User: Which surface does this minibinder cover on ribosomal RNA large subunit methyltransferase J from Pseudomonadota?

Target: MLSYRHAFHAGNHADVLKHLVLVQLIEYLKQKDKPFWVIDTHAGAGIYGLDIGHATKLAEHEGGISRLWLRNDLPAAVAAYVDTVRPLNTKGAEEKPTAYPGSPWIAYQLLRPEDRLRLFELHTTDIKLLADNFHDAGRKVMVTLGDGFAGLKALLPPPRRALTLIDPSYETAADYRNVHKTLEAAIERFPTGTYAIWYPILTKPEARSLPEKLKAIADKAGKPWLNTTLTVRKQPPGTFGMPGSGMFIVNPAWTLENTLRETLPWLVEALREDGGASFSLETGTGEDAVETVKPRTERSVRTPLRPSRRPQSR

Starting binder: QRRMSREDRRRRERLKEILRELIAAIQEKIIIIVNDDDDDDEDEDEIDNLQPLNFKLIKLLAFLEKQE

Computed backbone of the complex, before any changes:
Amino acid sequence: MLSYRHAFHAGNHADVLKHLVLVQLIEYLKQKDKPFWVIDTHAGAGIYGLDIGHATKLAEHEGGISRLWLRNDLPAAVAAYVDTVRPLNTKGAEEKPTAYPGSPWIAYQLLRPEDRLRLFELHTTDIKLLADNFHDAGRKVMVTLGDGFAGLKALLPPPRRALTLIDPSYETAADYRNVHKTLEAAIERFPTGTYAIWYPILTKPEARSLPEKLKAIADKAGKPWLNTTLTVRKQPPGTFGMPGSGMFIVNPAWTLENTLRETLPWLVEALREDGGASFSLETGTGEDAVETVKPRTERSVRTPLRPSRRPQSR
Amino acid sequence: QRRMSREDRRRRERLKEILRELIAAIQEKIIIIVNDDDDDDEDEDEIDNLQPLNFKLIKLLAFLEKQE
């Protein structure tokens, strides 16, 4: 069952980053035999039809997944992501994809028989389509009509390892506050969980401040984190567009940083719209932002293992 | 222009309210079952019974909201 509601954004440059990271996190969890959960707080409709009939307007996927579709030089992490899109596109998609899997469907395709998918969606139209798409999934998939922020609280702590994706619409200022509050509560209830937060790069104050607030939460909790962004164009003054997006990961797969370091330079060039395209990749060990850490002067001592890495502005 | 009586509109809104309550009750039970660390086959069978009902009620609620 395809959704055309909010399908306008499906497969754009933000979805490329989000889903590339999601694939890497899921594949890491699969390396151990023990079952795990994937929790999606804002699941959407599951599967989206890409723009076929909107004649004069460049579709957003033409700046995302469609740029990757015919390439024969994909890095391994990009190829793994694109391979999650191909099963929906077996007919009439030789030049570009015609359908795009949302995060729930990507996860569903990757999960083993013993793994579980837990989905929340509040919007009645989207949840109907989501339920239709997962009608035959049986006990593997839980589909819940509800607020994903509240629903996550009810699920934590799970009886298994878990990856949680937090990806609200960000249509209201409340979404930014709820992401902050929800991550803080989630770490307290389930400190070993992996949490993946998608966020837009926008000029509004709450969007500009969110990444640093997420770092502060993870630092206060003593949790390692990774923050990555992908920007495809300059952000003109006074614009409403989203020139880029980010993924903030608490308790990231230890392999993720190196994978992204090797992948993002290629991906930026593949998705570049102008000279302002860039990426960032940053990690933290979970100590330095919260406590009084002595300045890096004579005899300063650093926290071990993963020192903070701040990518240069590009 | 309205095509339903005032009483028909009240009945429709009451039906949607009942559906939301039933959906919430079923979903709360499913959440309790999935979080049970016991994880035996009997619990999974109960989800197989509840989840199809959950989907049918969601579809009915979406239908009633779309009729507006």

Model: It covers the target's strands around Met142 to Leu145, the helix running through Thr124 and Asp132, and loops bearing Arg139 and Arg160. The binder meets this surface with two helices and the acidic loop between them. All structures and outcomes here come from prediction rather than experiment. Each design is compared with the working design, the best one so far.

User: The first design has I23V, V34Q and D37V. Binder Ile23 rests on the target's Leu145, Val34 on Trp37 and Arg118, and Asp37 touches Pro159 and pairs with Arg160. What happens?

Model: The combination is predicted to be very harmful, and the binder has no reliable placement. Lost nonpolar contact or the missing charge could be responsible, but the mutations cannot be judged separately.

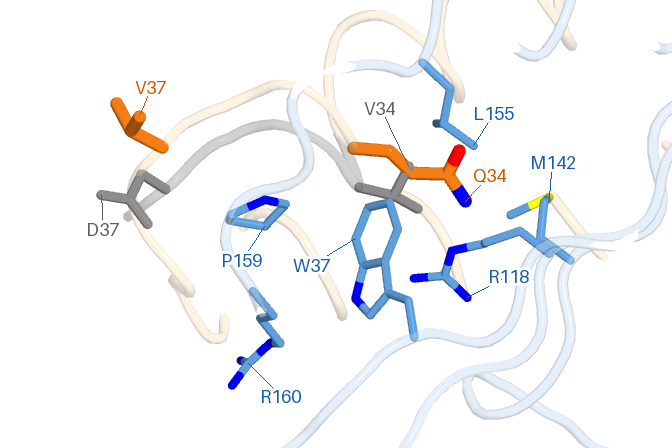
V34Q and D37V near target Trp37, Arg118, Pro159 and Arg160, with old side chains gray, new ones orange and target residues blue. Dashes in these pictures mark polar contacts in a single prediction; the discussion ignores those that don't recur across predictions.

User: What about I23P with N54L? Ile23 contacts target Leu145, while binder Asn54 hydrogen bonds to the backbone of target Val143.

Model: These are expected to hurt badly, leaving the binding mode uncertain. Proline tends to disrupt a helix, and a leucine side chain cannot form hydrogen bonds, so either is a plausible cause.

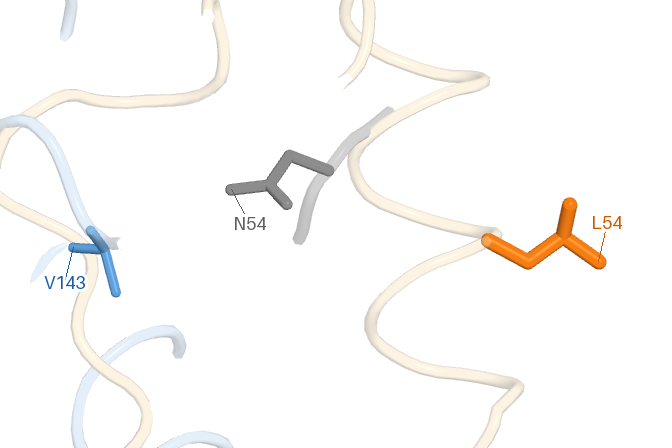
N54L beside target Val143, overlaid on the working design's pose.

User: Next come I30Y, I31M and V34Y on the first helix. Both isoleucines lie against target Met142, and the valine against Trp37 and Arg118.

Model: This set is predicted to be strongly deleterious, with no dependable docking arrangement. The bulky tyrosines may crowd a face that fits compact side chains, though no single mutation is isolated.

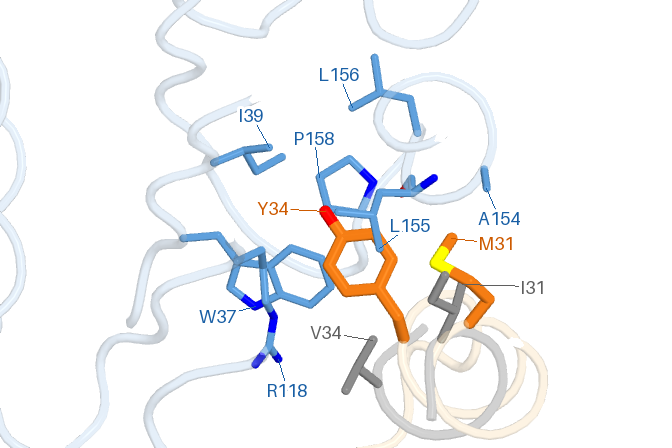
V34Y and I31M near target Trp37, Arg118 and Leu155, overlaid on the working design's pose.

User: On the second helix, Lys59 forms a salt bridge with target Asp132, and Glu65 touches and hydrogen bonds to target Thr124. How do K59L and E65D fare?

Model: Together they are predicted to be harmful. Leu59 settles against target Lys128, Asp65 only grazes Thr124, and binder Asp37 loses its salt bridge to Arg160. Aspartate may be too short to replace glutamate here, though the leucine could also contribute.

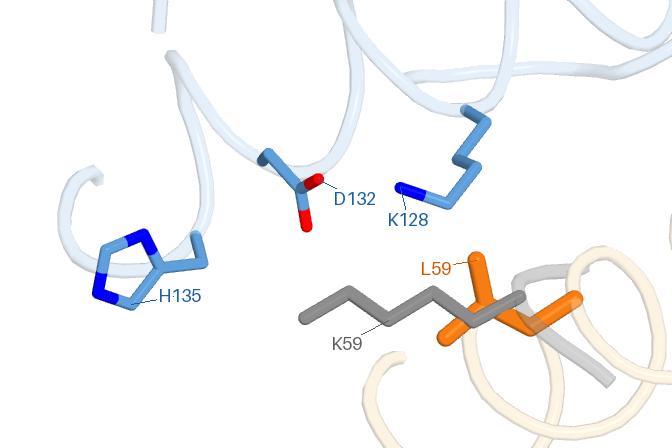
K59L with target Lys128, Asp132 and His135.

User: And A62E alone? The binder's alanine sits against target Lys128.

Model: It is expected to hurt severely, and no convincing complex emerges. Glutamate beside lysine sounds attractive, but this spot probably has too little room for a long, charged side chain.

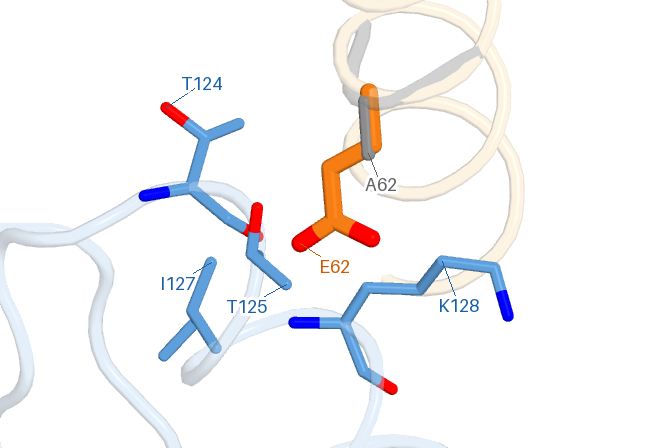
A62E near target Thr124, Ile127 and Lys128, overlaid on the working design's pose.

User: What does K59A do to the design, given that lysine's pairing with target Asp132?

Model: The mutation is predicted to be beneficial, and it enters the working design. Ala59 touches target Lys128, while the Asp132 pairing disappears, as does the salt bridge from binder Glu44 to target Arg139. The lysine's bridge thus seems dispensable. Alanine favors helices, but the contacts do not explain the gain.

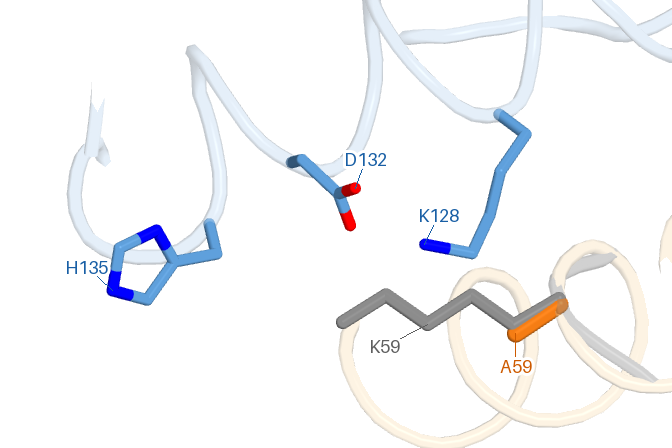
K59A with target Lys128, Asp132 and His135.

User: Now take I23F, E44N and A62D. Ile23 meets target Leu145, Glu44 pairs with Arg116 and leans on Arg139, and Ala62 meets Lys128.

Model: They are predicted to be highly deleterious, and the binder's position becomes unclear. An acid at 62 recalls A62E, which makes it a suspect, but the larger ring at 23 or the asparagine could matter too.

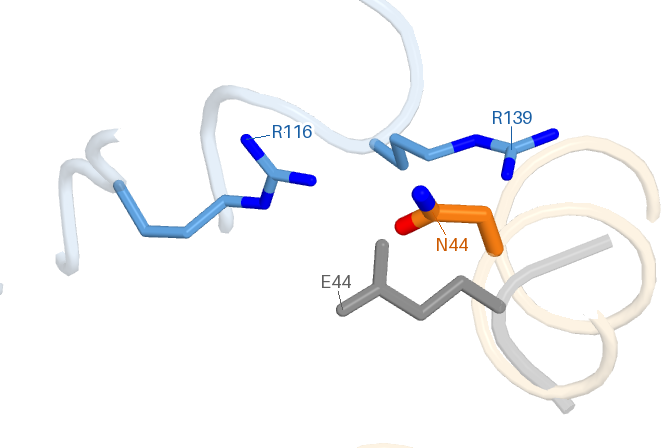
E44N near target Arg116 and Arg139, overlaid on the working design's pose.

User: How about I30S, D39S and E44A? Ile30 covers target Met142, Asp39 pairs with Arg160, and Glu44 contacts Arg116 and Arg139.

Model: This design is predicted to be very harmful, with no trustworthy model of the complex. It gives up a hydrophobic side chain and acids facing the target's arginines all at once, so the cause remains open.

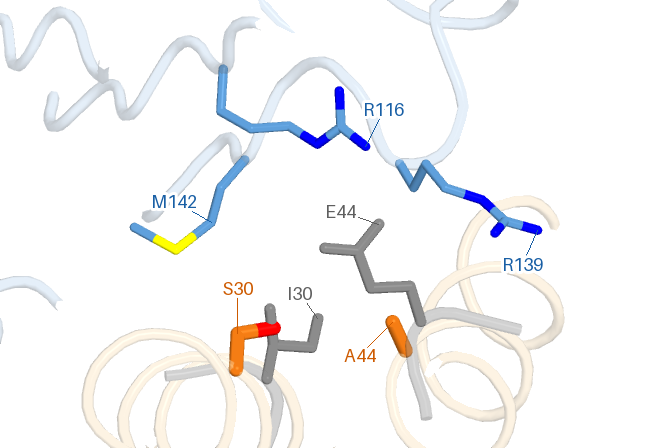
I30S and E44A near target Met142, Arg116 and Arg139, overlaid on the working design's pose.

User: Consider E44T with I47F. Glu44 has its salt bridge to target Arg116, and both it and Ile47 lie against Arg139.

Model: The pair is expected to help, so both join Ala59 in the working design. Thr44 and Phe47 each rest on Arg139. Binder Gln51 gains a hydrogen bond to the backbone of target Val143, and Ile58 contacts Leu145. Meanwhile binder Ile31 leaves Met142, and Asp45 and Asp48 lose polar links to Arg139. An aromatic ring can suit arginine's flat, charged end, although the credit is shared here.

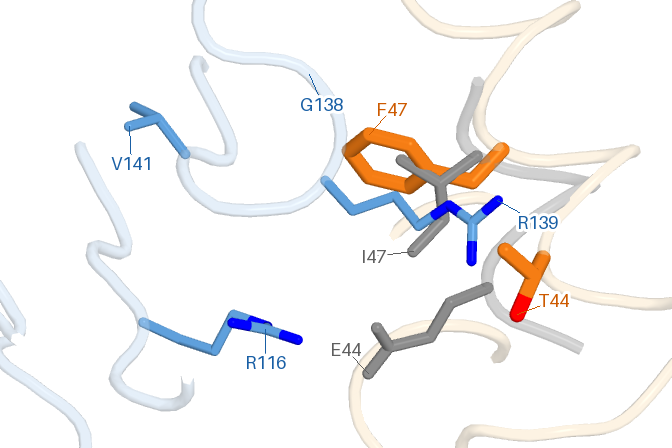
I47F and E44T with target Arg116, Gly138, Arg139 and Val141.

User: What of N35M, D48L and A59R? Asn35 only brushes the target around Trp37 and Leu155, Asp48 pairs with Arg139, and Ala59 touches Lys128.

Model: The set is predicted to be helpful, and all three are carried forward. Met35 nestles against target Trp37 and Leu155, Leu48 lies on Gly138, and Arg59 restores a salt bridge to Asp132. Binder Glu65 also picks up a hydrogen bond to Thr124. Added nonpolar contact may account for the gain. Arginine's share is uncertain, particularly since removing lysine's bridge was favorable.

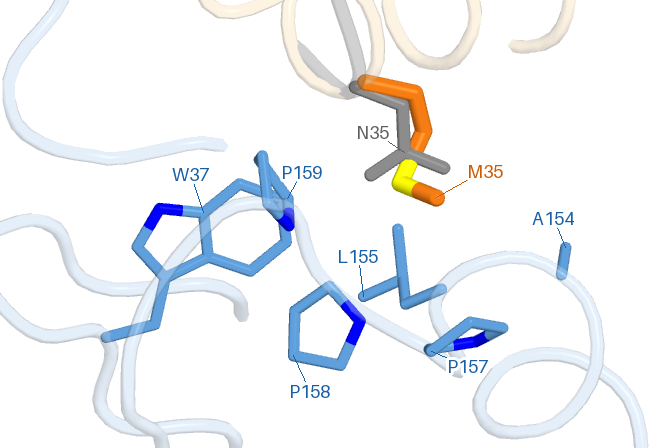
N35M with target Trp37, Ala154, Leu155 and Pro157 to Pro159.

User: Binder Leu61 rests on target Thr124. What is the outcome of L61F?

Model: That mutation is predicted to be deleterious. Phe61 reaches Leu145 as well as Thr124, and binder Phe55 gains contact with target Phe134. However, the hydrogen bonds from Gln51 to Val143 and from Glu65 to Thr124 vanish. The ring may nudge the second helix out of alignment.

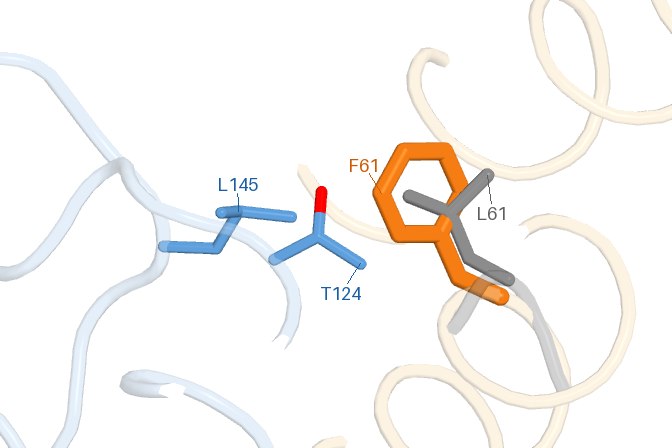
L61F with target Thr124 and Leu145.

User: And T44A with I58L? Thr44 now touches and hydrogen bonds to target Arg139, while Ile58 sits on Ile127 and Leu145.

Model: These are expected to hurt. Both new residues keep the same neighbors, but Ala44 cannot make the side-chain hydrogen bond, and binder Gln51 and Glu65 lose theirs to Val143 and Thr124. Either the missing hydroxyl or leucine's different branching could be the reason.

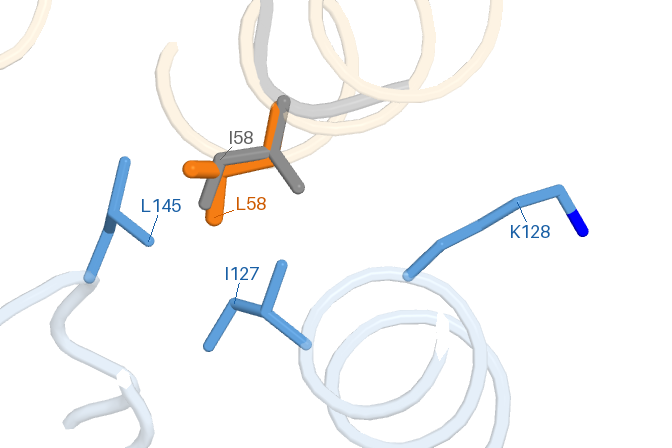
I58L with target Ile127, Lys128 and Leu145.

User: What happens with I23T by itself, where the isoleucine meets target Leu145?

Model: It is predicted to be severely harmful. Thr23 still touches Leu145, but binder Gln51 loses its bond to Val143 and Leu61 lifts off Thr124. Threonine is smaller and more polar, so it probably makes a poor partner for the leucine.

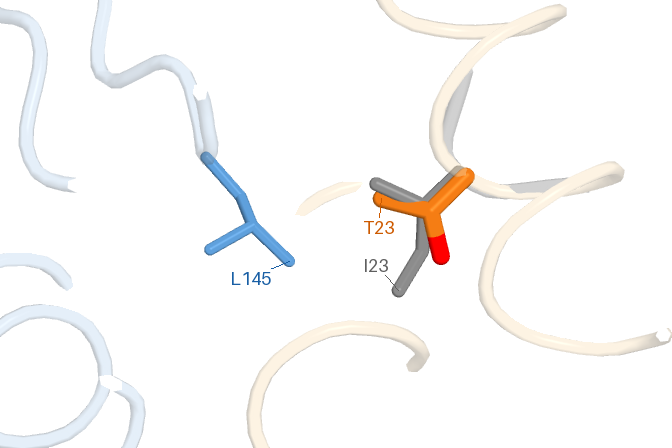
I23T beside target Leu145.

User: Then Q27R and D39K? Gln27 lies on target Thr144 and Leu145 and hydrogen bonds to the latter's backbone. Asp39 now forms salt bridges with Arg116, Arg139 and Arg160.

Model: The two are expected to hurt greatly, and the binder finds no well-defined position. Lysine among those arginines would likely be repelled, and arginine at 27 may not reproduce the backbone bond. Their effects cannot be separated.

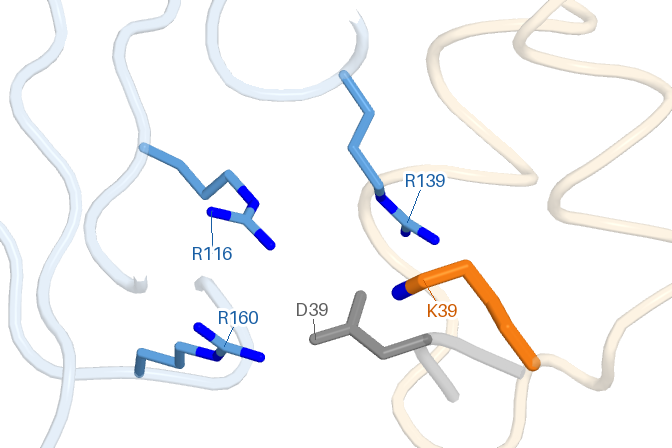
D39K near target Arg116, Arg139 and Arg160, overlaid on the working design's pose.

User: How does I23L compare, again at the contact with target Leu145?

Model: Leucine is predicted to be harmful, though less so than threonine. It still meets Leu145, but binder Ile58 shifts from Leu145 toward Lys128 and Ala131, and Phe55 touches Phe134. The Gln51 bond to Val143 and the Glu65 bond to Thr124 are lost. Shape seems to matter at 23 as well as hydrophobicity.

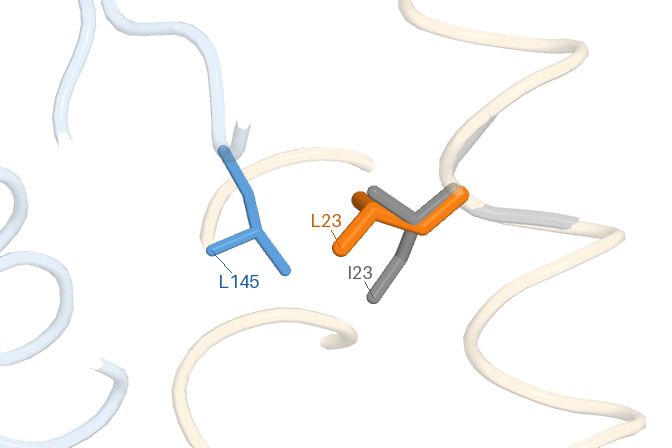
I23L beside target Leu145.

User: Binder Phe47 lies over target Gly138 and Arg139. What does F47L do?

Model: The swap is predicted to be deleterious. Leu47 keeps only Arg139, while binder Asp37 leaves Pro159, Ile58 leaves Leu145, and Gln51 loses its bond to Val143. The broad ring probably covers this target loop better than leucine or the original isoleucine.

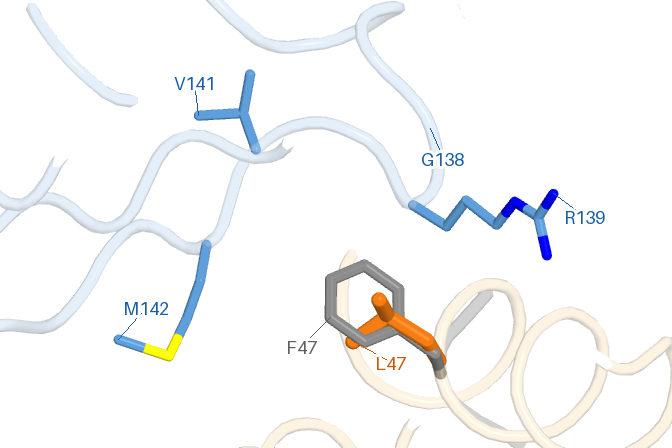
F47L with target Gly138, Arg139, Val141 and Met142.

User: Which design is best overall?

Model: It is the one carrying N35M, E44T, I47F, D48L and K59R relative to the start. It is predicted to be far better than the starting binder, and its interface is modelled with confidence.

Final binder: QRRMSREDRRRRERLKEILRELIAAIQEKIIIIVMDDDDDDEDTDEFLNLQPLNFKLIRLLAFLEKQE

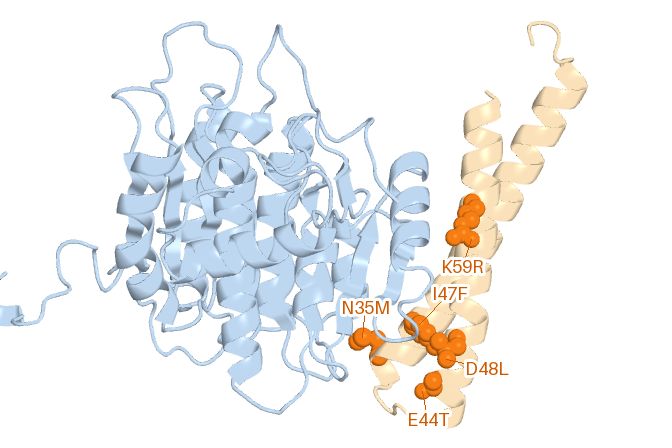
The final complex, with the target pale blue, the binder pale orange and side chains that differ from the start as orange spheres.

User: So what does this target want from a binder?

Model: The predictions favor a closely fitted hydrophobic face on the first helix: Ile23 on target Leu145, Ile30 and Ile31 on Met142, and Val34 and Met35 by Trp37. On the second helix, they favor aromatic Phe47 over target Gly138 and Arg139, leucine at 61 and small Ala62 against Lys128. These and Ile23, unlike the other first-helix positions, have support from single mutations. Binder Phe55 and Ile58 add nonpolar contact with the target's helix.

Polar side chains complete the modelled interface. Binder Gln27, Gln51 and Asn54 hydrogen bond to the backbone of the target's strand, Thr44 to Arg139, and Glu65 to Thr124, while acidic Asp37 and Asp39 face the arginines. Position 59 appears more flexible, since both alanine and arginine occur in improved designs.

The predictions argue against threonine or leucine at 23, leucine at 47, a ring at 61 and an acid at 62. On evidence from combined mutations only, they also discourage tyrosines at 30 and 34 and a positive charge at 39.